# Reshaping a two-helix minibinder against a Colwellia nucleotide-binding protein

The surface covered by the binder was a largely helical face of a nucleotide-binding protein from an unclassified Colwellia, with hydrophobic and acidic side chains exposed and loops along its edges. The binder was a 69-residue miniprotein with two helices.

Target sequence: MESKPRIFIGSSSDSIDIANACNVALDYSAEVSVWPNIFDKAGTDTLSSLMTKADNVDYALFVFSPDDVVTMRGKNQPTVRDNVLFELGLFIGSLGKERCFILKPRNTELYIASDLAGINTLGFDINRSDTNLDCAVNAACIKIATQMKQQGAFTKSFATDKVLSPKVSKS

Starting binder: MSELQYHIERLRINIAQLEKIANMYQELVNATASEEDKAKYRRWKRYALKYKEILEKDLKKAIEKEAKQ

Structure prediction before any mutation:
């Protein structure tokens, strides 16, 4: 129970600077892995890599920029290429909602809340006069670090102890 | 299409994709001899199915909301 928690940070190309600021803010609280969302990589290798990462982290944080929010609202037809949301959902399937976080700009609405009700959602101030992203994400990252300290890392490898009854999972 | 109809269609597409992913991992379970790999693919199938279950609950709510419009 005393190992440093591992956290995956997912981002788009538009939010990578925000993800890097979170990496800095969380560096002393967790082992951080930043993973840019790879919308155009296809095939089983990409999915297997994502599933392997889900097996090897205790928490997931997905970060969104203002441009990410606009792009999601502007889609004419739903596609699999909304991969950030799909990737988040796979982490929710593996980790549970309580170990997954969304970071988005304050004063924006993100359709992910209507798709994934009850997920931890945190805001940051993109409109700082000093444009300092490290300062912008700090309050949210303190809350994340506090929750990671309280809940801890998974006590166990991905193989056994988090699976209760096998009746449903044997299909 | 309305925003609710768009949401419903996105849910349907993602549910179908999760079914395909779960089936793919079941096929990998069946085809591999390694017990370690079987356990891995069973676990990955379970992750897809848990997310699918969440989306199915949200789809039911969205369809009920559309019916009230």
């Amino acid at each position: 129970m005393e190992s440093k928690p591992r956290i995956f940070i997912g981002s788009s190309s538009d939010s990578i600077d925000i993800a890097n600021a979170c990496n800095v803010a969380l560096d002393y609280s967790a082992e951080v892995s930043v993973w840019p969302n790879i919308f155009d990589k296809a095939g089983t290798d990409t999915l297997s890599s994502l599933m392997t990462k889900a097996d090897n982290v205790d928490y997931a944080l997905f970060v969104f920029s203002p441009d990410d929010v606009v792009t999601m609202r502007g889609k004419n037809q739903p596609t699999v290429r909304d991969n950030v949301l799909f990737e988040l959902g796979l982490f929710i399937g593996s980790l549970g909602k309580e170990r997954c976080f969304i970071l988005k700009p304050r004063n924006t609405e993100l359709y992910i809340a209507s798709d994934l009700a009850g997920i931890n959602t945190l805001g940051f101030d993109i409109n700082r006069s000093d444009t300092n992203l490290d300062c912008a994400v700090n309050a949210a990252c303190i809350k994340i670090a506090t929750q990671m300290k309280q809940q801890g890392a998974f006590t166990k490898s991905f193989a056994t102890d988090k699976v209760l009854s096998p009746k449903v999972s044997k299909s | 299409m309305s925003e609710l109809q768009y949401h419903i269609e996105r849910l349907r597409i993602n549910i179908a994709q999760l079914e395909k992913i779960a089936n793919m991992y079941q096929e990998l379970v069946n085809a591999t001899a390694s017990e370690e790999d079987k356990a891995k693919y069973r676990r990955w199938k379970r992750y897809a199915l848990k997310y699918k279950e969440i989306l199915e609950k949200d789809l039911k709510k969205a369809i009920e909301k559309e019916a009230k419009q």

All structures and outcomes here were computed, and none was measured. Each design was built on and compared with the baseline, the best design up to that point. Mutated residues always belong to the binder.

## 1. Positions 6 and 17

The first design changed Tyr6 to Arg and Gln17 to Leu. Tyr6 had rested on the target's stretch from Lys75 to Pro78, and Gln17 on its Val80 and Phe86. Predicted affinity decreased sharply. No reliable binding mode emerged, so the cause could not be traced.

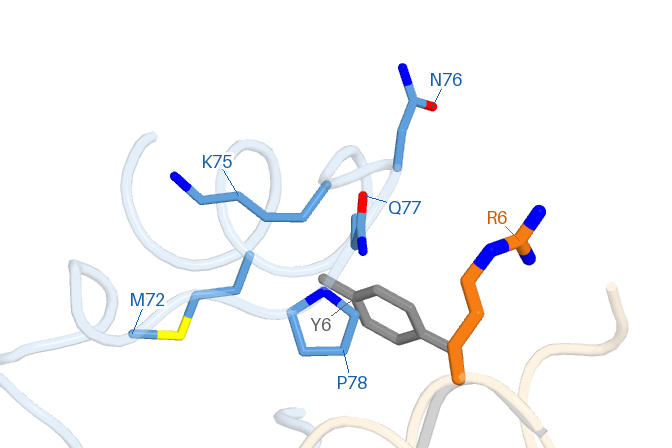
Tyr6 to Arg, overlaid on the baseline pose near target Lys75 to Pro78, with the old side chain gray, the new one orange and target residues blue. These views use one predicted model apiece and draw its polar contacts as dashes; the text counts only contacts that most of the models share.

## 2. Positions 6 and 17

The same residues, with the same contacts, became aromatics: Tyr6 to Trp and Gln17 to Phe. This was predicted to diminish binding greatly. The binder again lacked a dependable placement, so extra ring surface had apparently not replaced what the original pair offered.

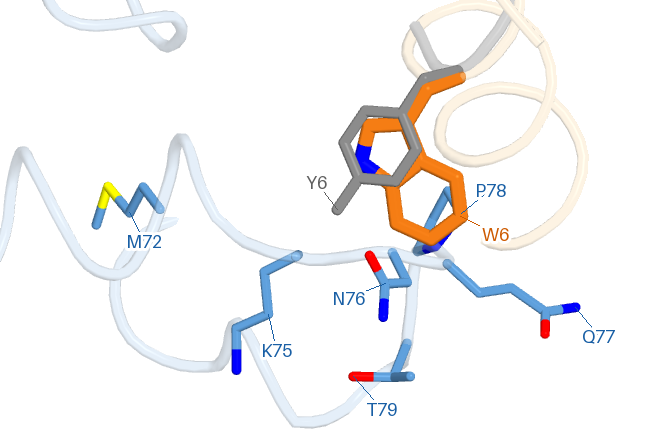
Tyr6 to Trp, overlaid on the baseline pose near target Lys75 to Thr79.

## 3. Positions 17 and 66

Gln17 to Arg was paired with Glu66 to Leu. Gln17 lay against target Val80 and Phe86, while Glu66 had no lasting contact. Predicted affinity increased greatly, and this design became the baseline.

Arg17 kept the Phe86 contact and hydrogen-bonded to target Asn83. Binder Asn14 also reached Phe86, while binder Arg10 left target Pro78. Arginine can lay its long stem on a ring while its tip donates hydrogen bonds. As Leu66 made no steady contact, Arg17 was the likelier contributor, though it was not tested alone.

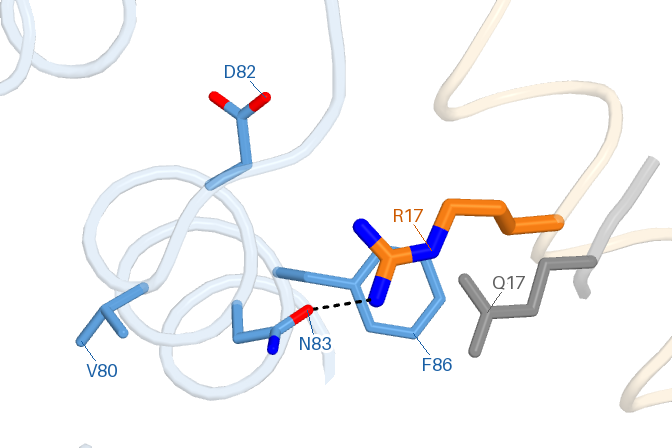
Gln17 to Arg beside target Val80, Asp82, Asn83 and Phe86.

## 4. Positions 3 and 50

Glu3 to Leu and Lys50 to Leu replaced two charged residues. In the baseline, Glu3 formed a salt bridge with target Arg73, and Lys50 touched target Gly93. Predicted affinity fell steeply.

Leu3 made no lasting contact, while Leu50 still met Gly93. Binder Tyr51 gained a hydrogen bond to the backbone of target Leu85, but Arg17 lost its bond to Asn83. The lost polar contacts may together have outweighed that gain.

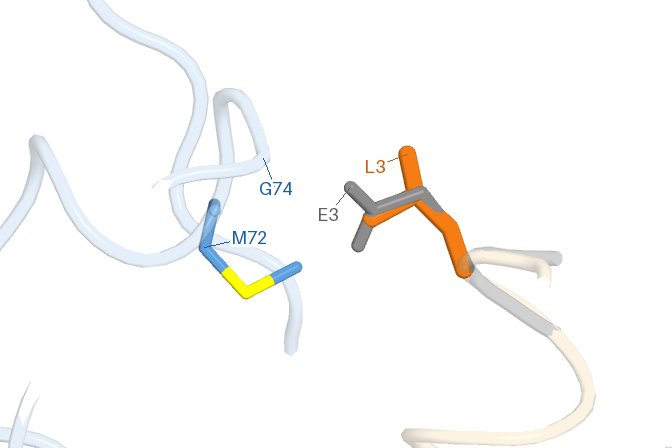
Glu3 to Leu near target Met72 and Gly74, with the old binder overlaid on the new pose.

## 5. Positions 18 and 47

Next came Leu18 to Phe and Tyr47 to His. Leu18 had touched target Phe86; Tyr47 had contacted target Met51, Gly93 and Ser94 and hydrogen-bonded to Asp55. The pair was predicted to diminish binding substantially.

Phe18 extended to target Gly89 and Leu90, but His47 lost Met51 and Asp55, probably being too short. The binder shifted, breaking the Arg17 bond to Asn83 and bringing its Arg10 near the like-charged target Arg81.

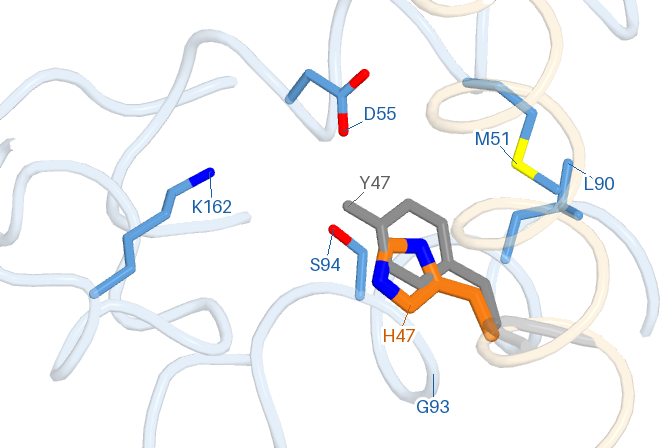
Tyr47 to His among target Met51, Asp55, Gly93 and Ser94.

## 6. Positions 51 and 61

This design combined Tyr51 to Arg with Lys61 to Ser. Tyr51 had lain on target Gly89, and Lys61 had no regular partner. A large decrease in predicted affinity followed, with no trustworthy pose. Glycine leaves a flat patch on a helix, which plausibly suited a ring better than a flexible, charged chain.

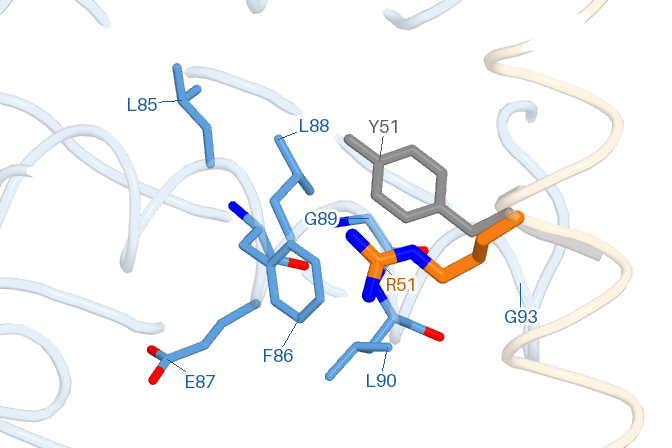
Tyr51 to Arg, overlaid on the baseline pose near target Phe86, Gly89 and Leu90.

## 7. Positions 44 and 51

Trp44 to Phe and Tyr51 to Phe kept both positions aromatic. Trp44 had covered target Ser48, Met51 and Thr52 and hydrogen-bonded to Asp55; Tyr51 sat on Gly89. Predicted affinity decreased markedly.

Phe51 touched target Leu85, Phe86 and Gly89, but Phe44 lost Ser48 and the hydrogen bond, and binder Tyr47 left Met51. Phenylalanine lacks tryptophan's ring NH, a likely cost beside Asp55, although the missing Tyr51 hydroxyl may also have mattered.

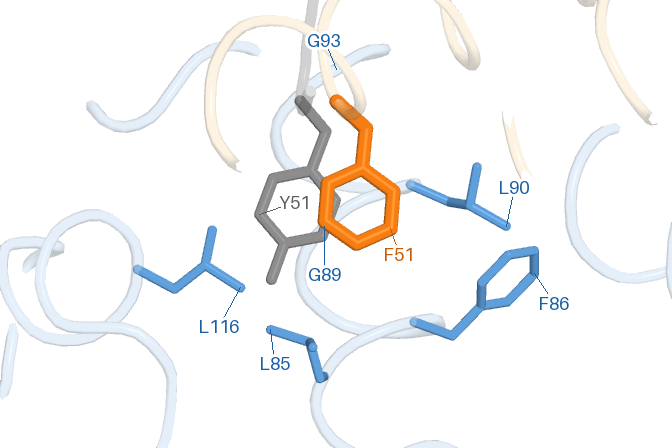
Tyr51 to Phe against target Leu85, Phe86 and Gly89.

## 8. Positions 46 and 50

Arg46 to Met accompanied Lys50 to Arg. Arg46 had formed a salt bridge with target Asp161, and Lys50 rested on Gly93. The mutations were predicted to boost binding, and both entered the baseline.

Met46 had no steady contact, while Arg50 stayed on Gly93 and hydrogen-bonded to its backbone. That bond may have been worth more than the bridge to the target's tail, but the two effects were not separated.

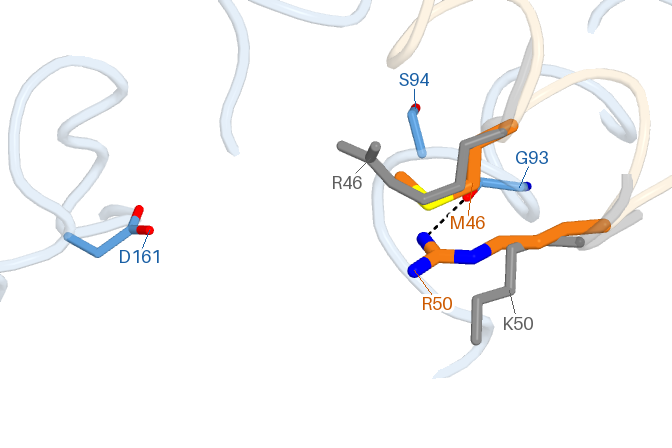
Lys50 to Arg and Arg46 to Met, with target Gly93, Ser94 and Asp161.

## 9. Positions 18 and 43

Leu18 to Glu and Arg43 to Ala altered a contact with target Phe86 and a salt bridge with target Asp55, respectively. Predicted affinity dropped heavily, and no credible pose was found. Either placing a charge against Phe86 or removing a partner of Asp55 could have been responsible.

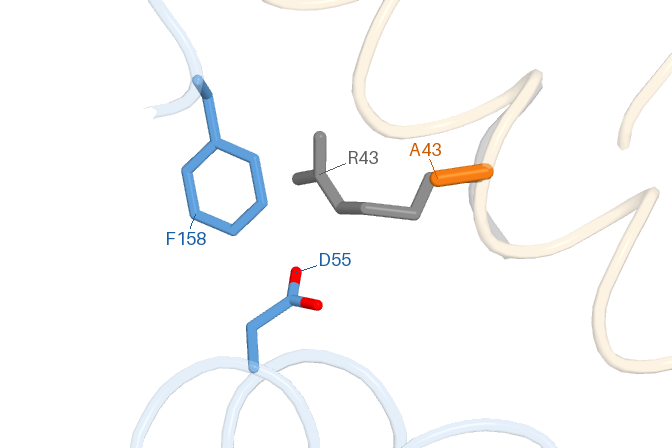
Arg43 to Ala, overlaid on the baseline pose near target Asp55 and Phe158.

## 10. Positions 3 and 17

Here the mutations were Glu3 to Ala and Arg17 to Leu. Glu3 had paired with target Arg73, and Arg17 with Asn83 and Phe86. Predicted affinity decreased.

Ala3 only grazed target Tyr111. Leu17 retained Phe86 but could not hydrogen-bond to Asn83, and binder Tyr25 lost a hydrogen bond to target Ser48. This suggested that hydrophobic contact was only part of the role of Arg17.

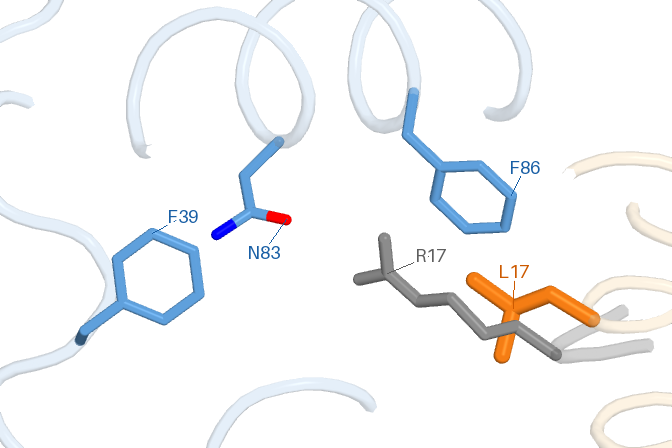
Arg17 to Leu near target Phe39, Asn83 and Phe86.

## 11. Positions 7 and 21

His7 to Phe was tried with Ile21 to Glu. His7 had no persistent contact, whereas Ile21 spanned target Leu47 and Phe86. The design was predicted to diminish binding severely.

The binder shifted and Phe7 met target Ala113, but Glu21 kept only Leu47, and binder Tyr25 lost Leu47 and Ser48. A carboxylate was probably costly to bury on this hydrophobic patch.

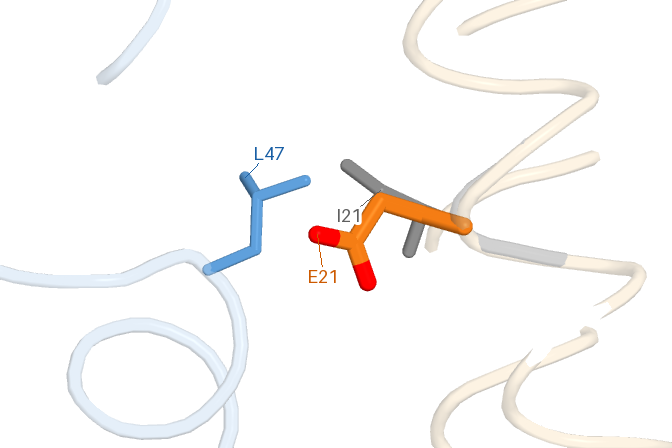
Ile21 to Glu beside target Leu47, with the old binder overlaid on the new pose.

## 12. Positions 17 and 43

Arg17 to Pro and Arg43 to Lys replaced the partner of target Asn83 and Phe86 and the residue bridging to Asp55. There was a large fall in predicted affinity.

Lys43 preserved the salt bridge. Pro17 touched Phe86 but lost Asn83, and binder Asn14 left Phe86 as the pose moved. Proline, which tends to disrupt helices, was the stronger suspect.

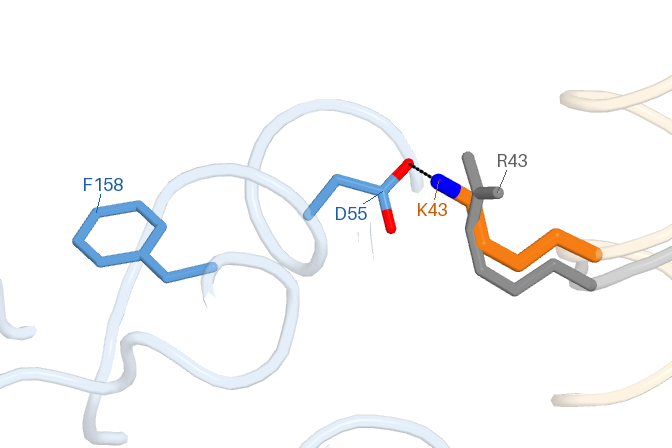
Arg43 to Lys with target Asp55 and Phe158.

## 13. Positions 1 and 51

Met1 to Glu came with Tyr51 to Leu. Met1 had only brushed target Asn76, while Tyr51 now lay across Phe86 and Gly89. Predicted affinity decreased greatly, and the binder's placement was uncertain. Since Met1 touched so little, losing the broad tyrosine ring seemed the likelier cause.

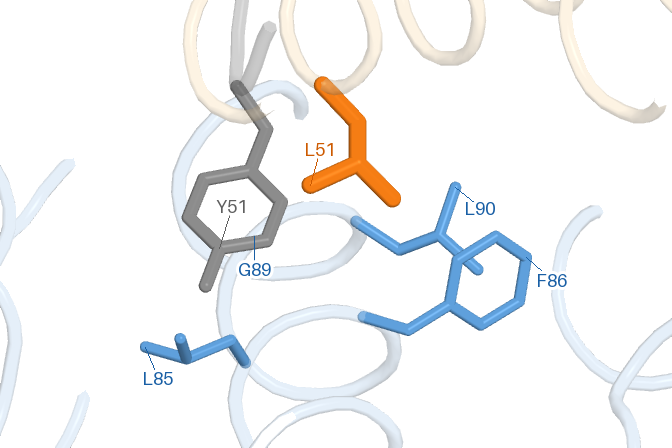
Tyr51 to Leu near target Leu85, Phe86, Gly89 and Leu90.

## 14. Positions 1 and 14

This design carried Met1 to His and Asn14 to Trp. Met1 had skimmed target Asn76, and Asn14 touched Phe86. Together they were predicted to diminish binding strongly.

His1 found no stable partner, while Trp14 spread over target Asp82, Leu85 and Phe86 and the binder moved. Its bulk may have disturbed the fit, but the contacts alone did not explain the loss.

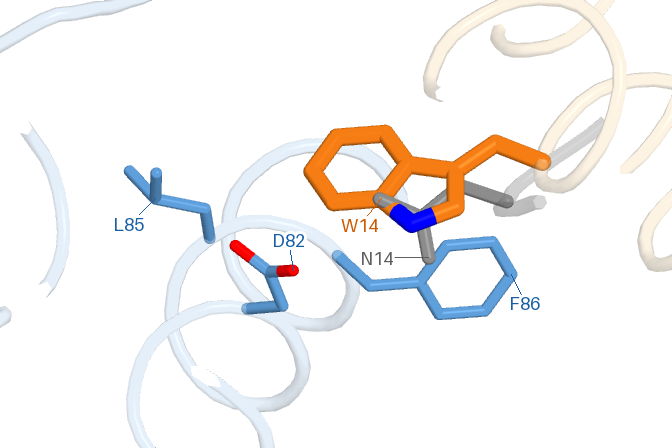
Asn14 to Trp against target Asp82, Leu85 and Phe86.

## 15. Positions 3 and 57

Glu3 to Gln was combined with Lys57 to Arg. Glu3 had bridged to target Arg73, and Lys57 had no steady contact. Predicted affinity increased, and the baseline took on both mutations.

Gln3 gave up the bridge, but in a shifted pose Arg57 lay against target Asp115 and formed a salt bridge with it. Arginine's broad, charged tip suits a carboxylate and plausibly drove the gain. The result also suggested that the Arg73 bridge was dispensable.

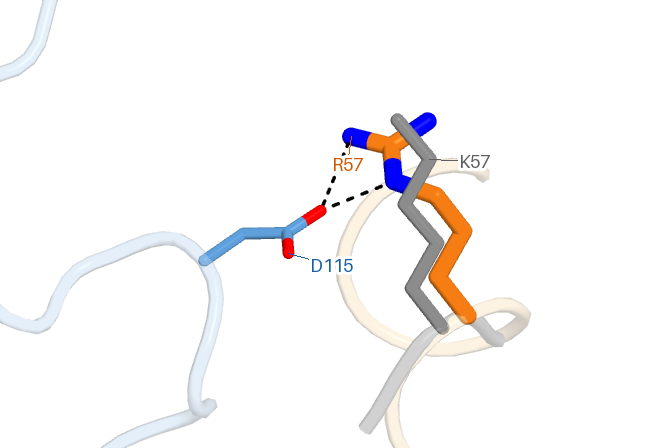
Lys57 to Arg beside target Asp115.

## 16. Positions 47 and 50

Tyr47 to Ser and Arg50 to Gln shortened neighboring side chains. Tyr47 had engaged target Met51, Asp55, Gly93 and Ser94, and Arg50 the Gly93 backbone. Predicted affinity declined steeply.

The binder adopted a different pose, with Ser47 scarcely reaching target Leu47 and Gln50 making no lasting contact. The second helix had probably lost an anchor.

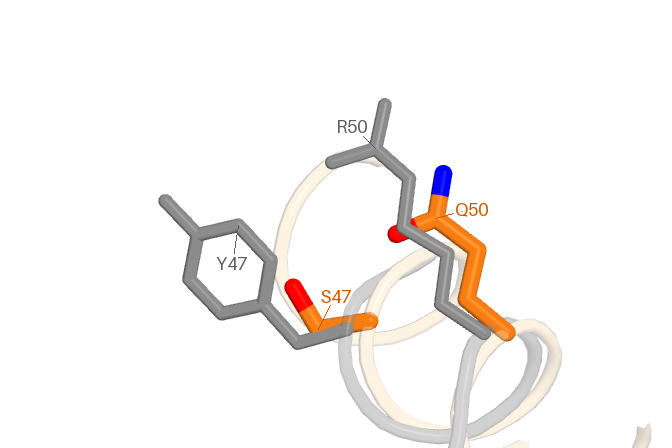
Tyr47 to Ser and Arg50 to Gln, with the old binder overlaid on the new pose and no target residue close enough to draw.

## 17. Positions 10 and 17

Arg10 to Leu was paired with Arg17 to Gln. Arg10 had touched target Pro78 and formed a salt bridge with Asp82, close to the like-charged Arg81; Arg17 engaged Asn83 and Phe86. This was predicted to diminish binding greatly.

Leu10 merely touched Asp82, and Gln17 kept only Phe86. Binder Met24 lost target Thr44, and Tyr25 its bond to Ser48. Both arginines had probably helped seat the first helix.

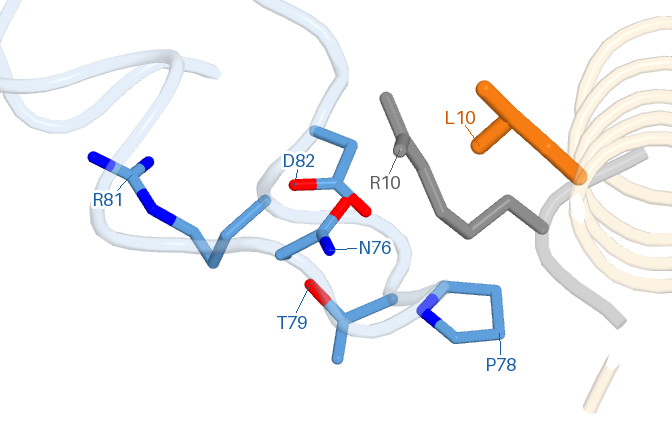
Arg10 to Leu near target Pro78, Arg81 and Asp82.

## The resulting binder

Design 15 was the best overall, with a confidently modelled interface and far higher predicted affinity than the start. It carried Glu3 to Gln, Gln17 to Arg, Arg46 to Met, Lys50 to Arg, Lys57 to Arg and Glu66 to Leu.

Final binder: MSQLQYHIERLRINIARLEKIANMYQELVNATASEEDKAKYRRWKMYALRYKEILERDLKKAIEKLAKQ

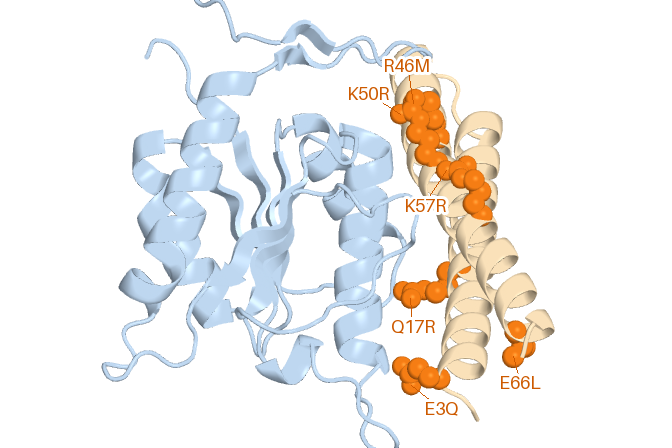
The final complex, with the target pale blue, the binder pale orange and side chains that differ from the start as orange spheres.

## What this target wants

Because mutations came in pairs, single-position preferences remain inferences. The predictions favored a hydrophobic center, with binder Leu18, Ile21, Tyr25 and Tyr51 covering target Leu47, Met51, Phe86 and Gly89. Beside target Asp55, they favored large hydrogen-bonding aromatics, binder Trp44 and Tyr47, and the positive charge of Arg43.

Around that center they favored arginine: at binder position 10 for target Asp82, 17 for Asn83 and Phe86, 50 for the Gly93 backbone, and 57 for Asp115. Salt bridges to target Arg73 and Asp161 appeared expendable.

The predictions argued against acidic residues at binder positions 18 and 21, extra bulk at 14 and 18, proline at 17, and replacing the aromatics at 44, 47 and 51 or trading these arginines' polar contacts for hydrophobic ones.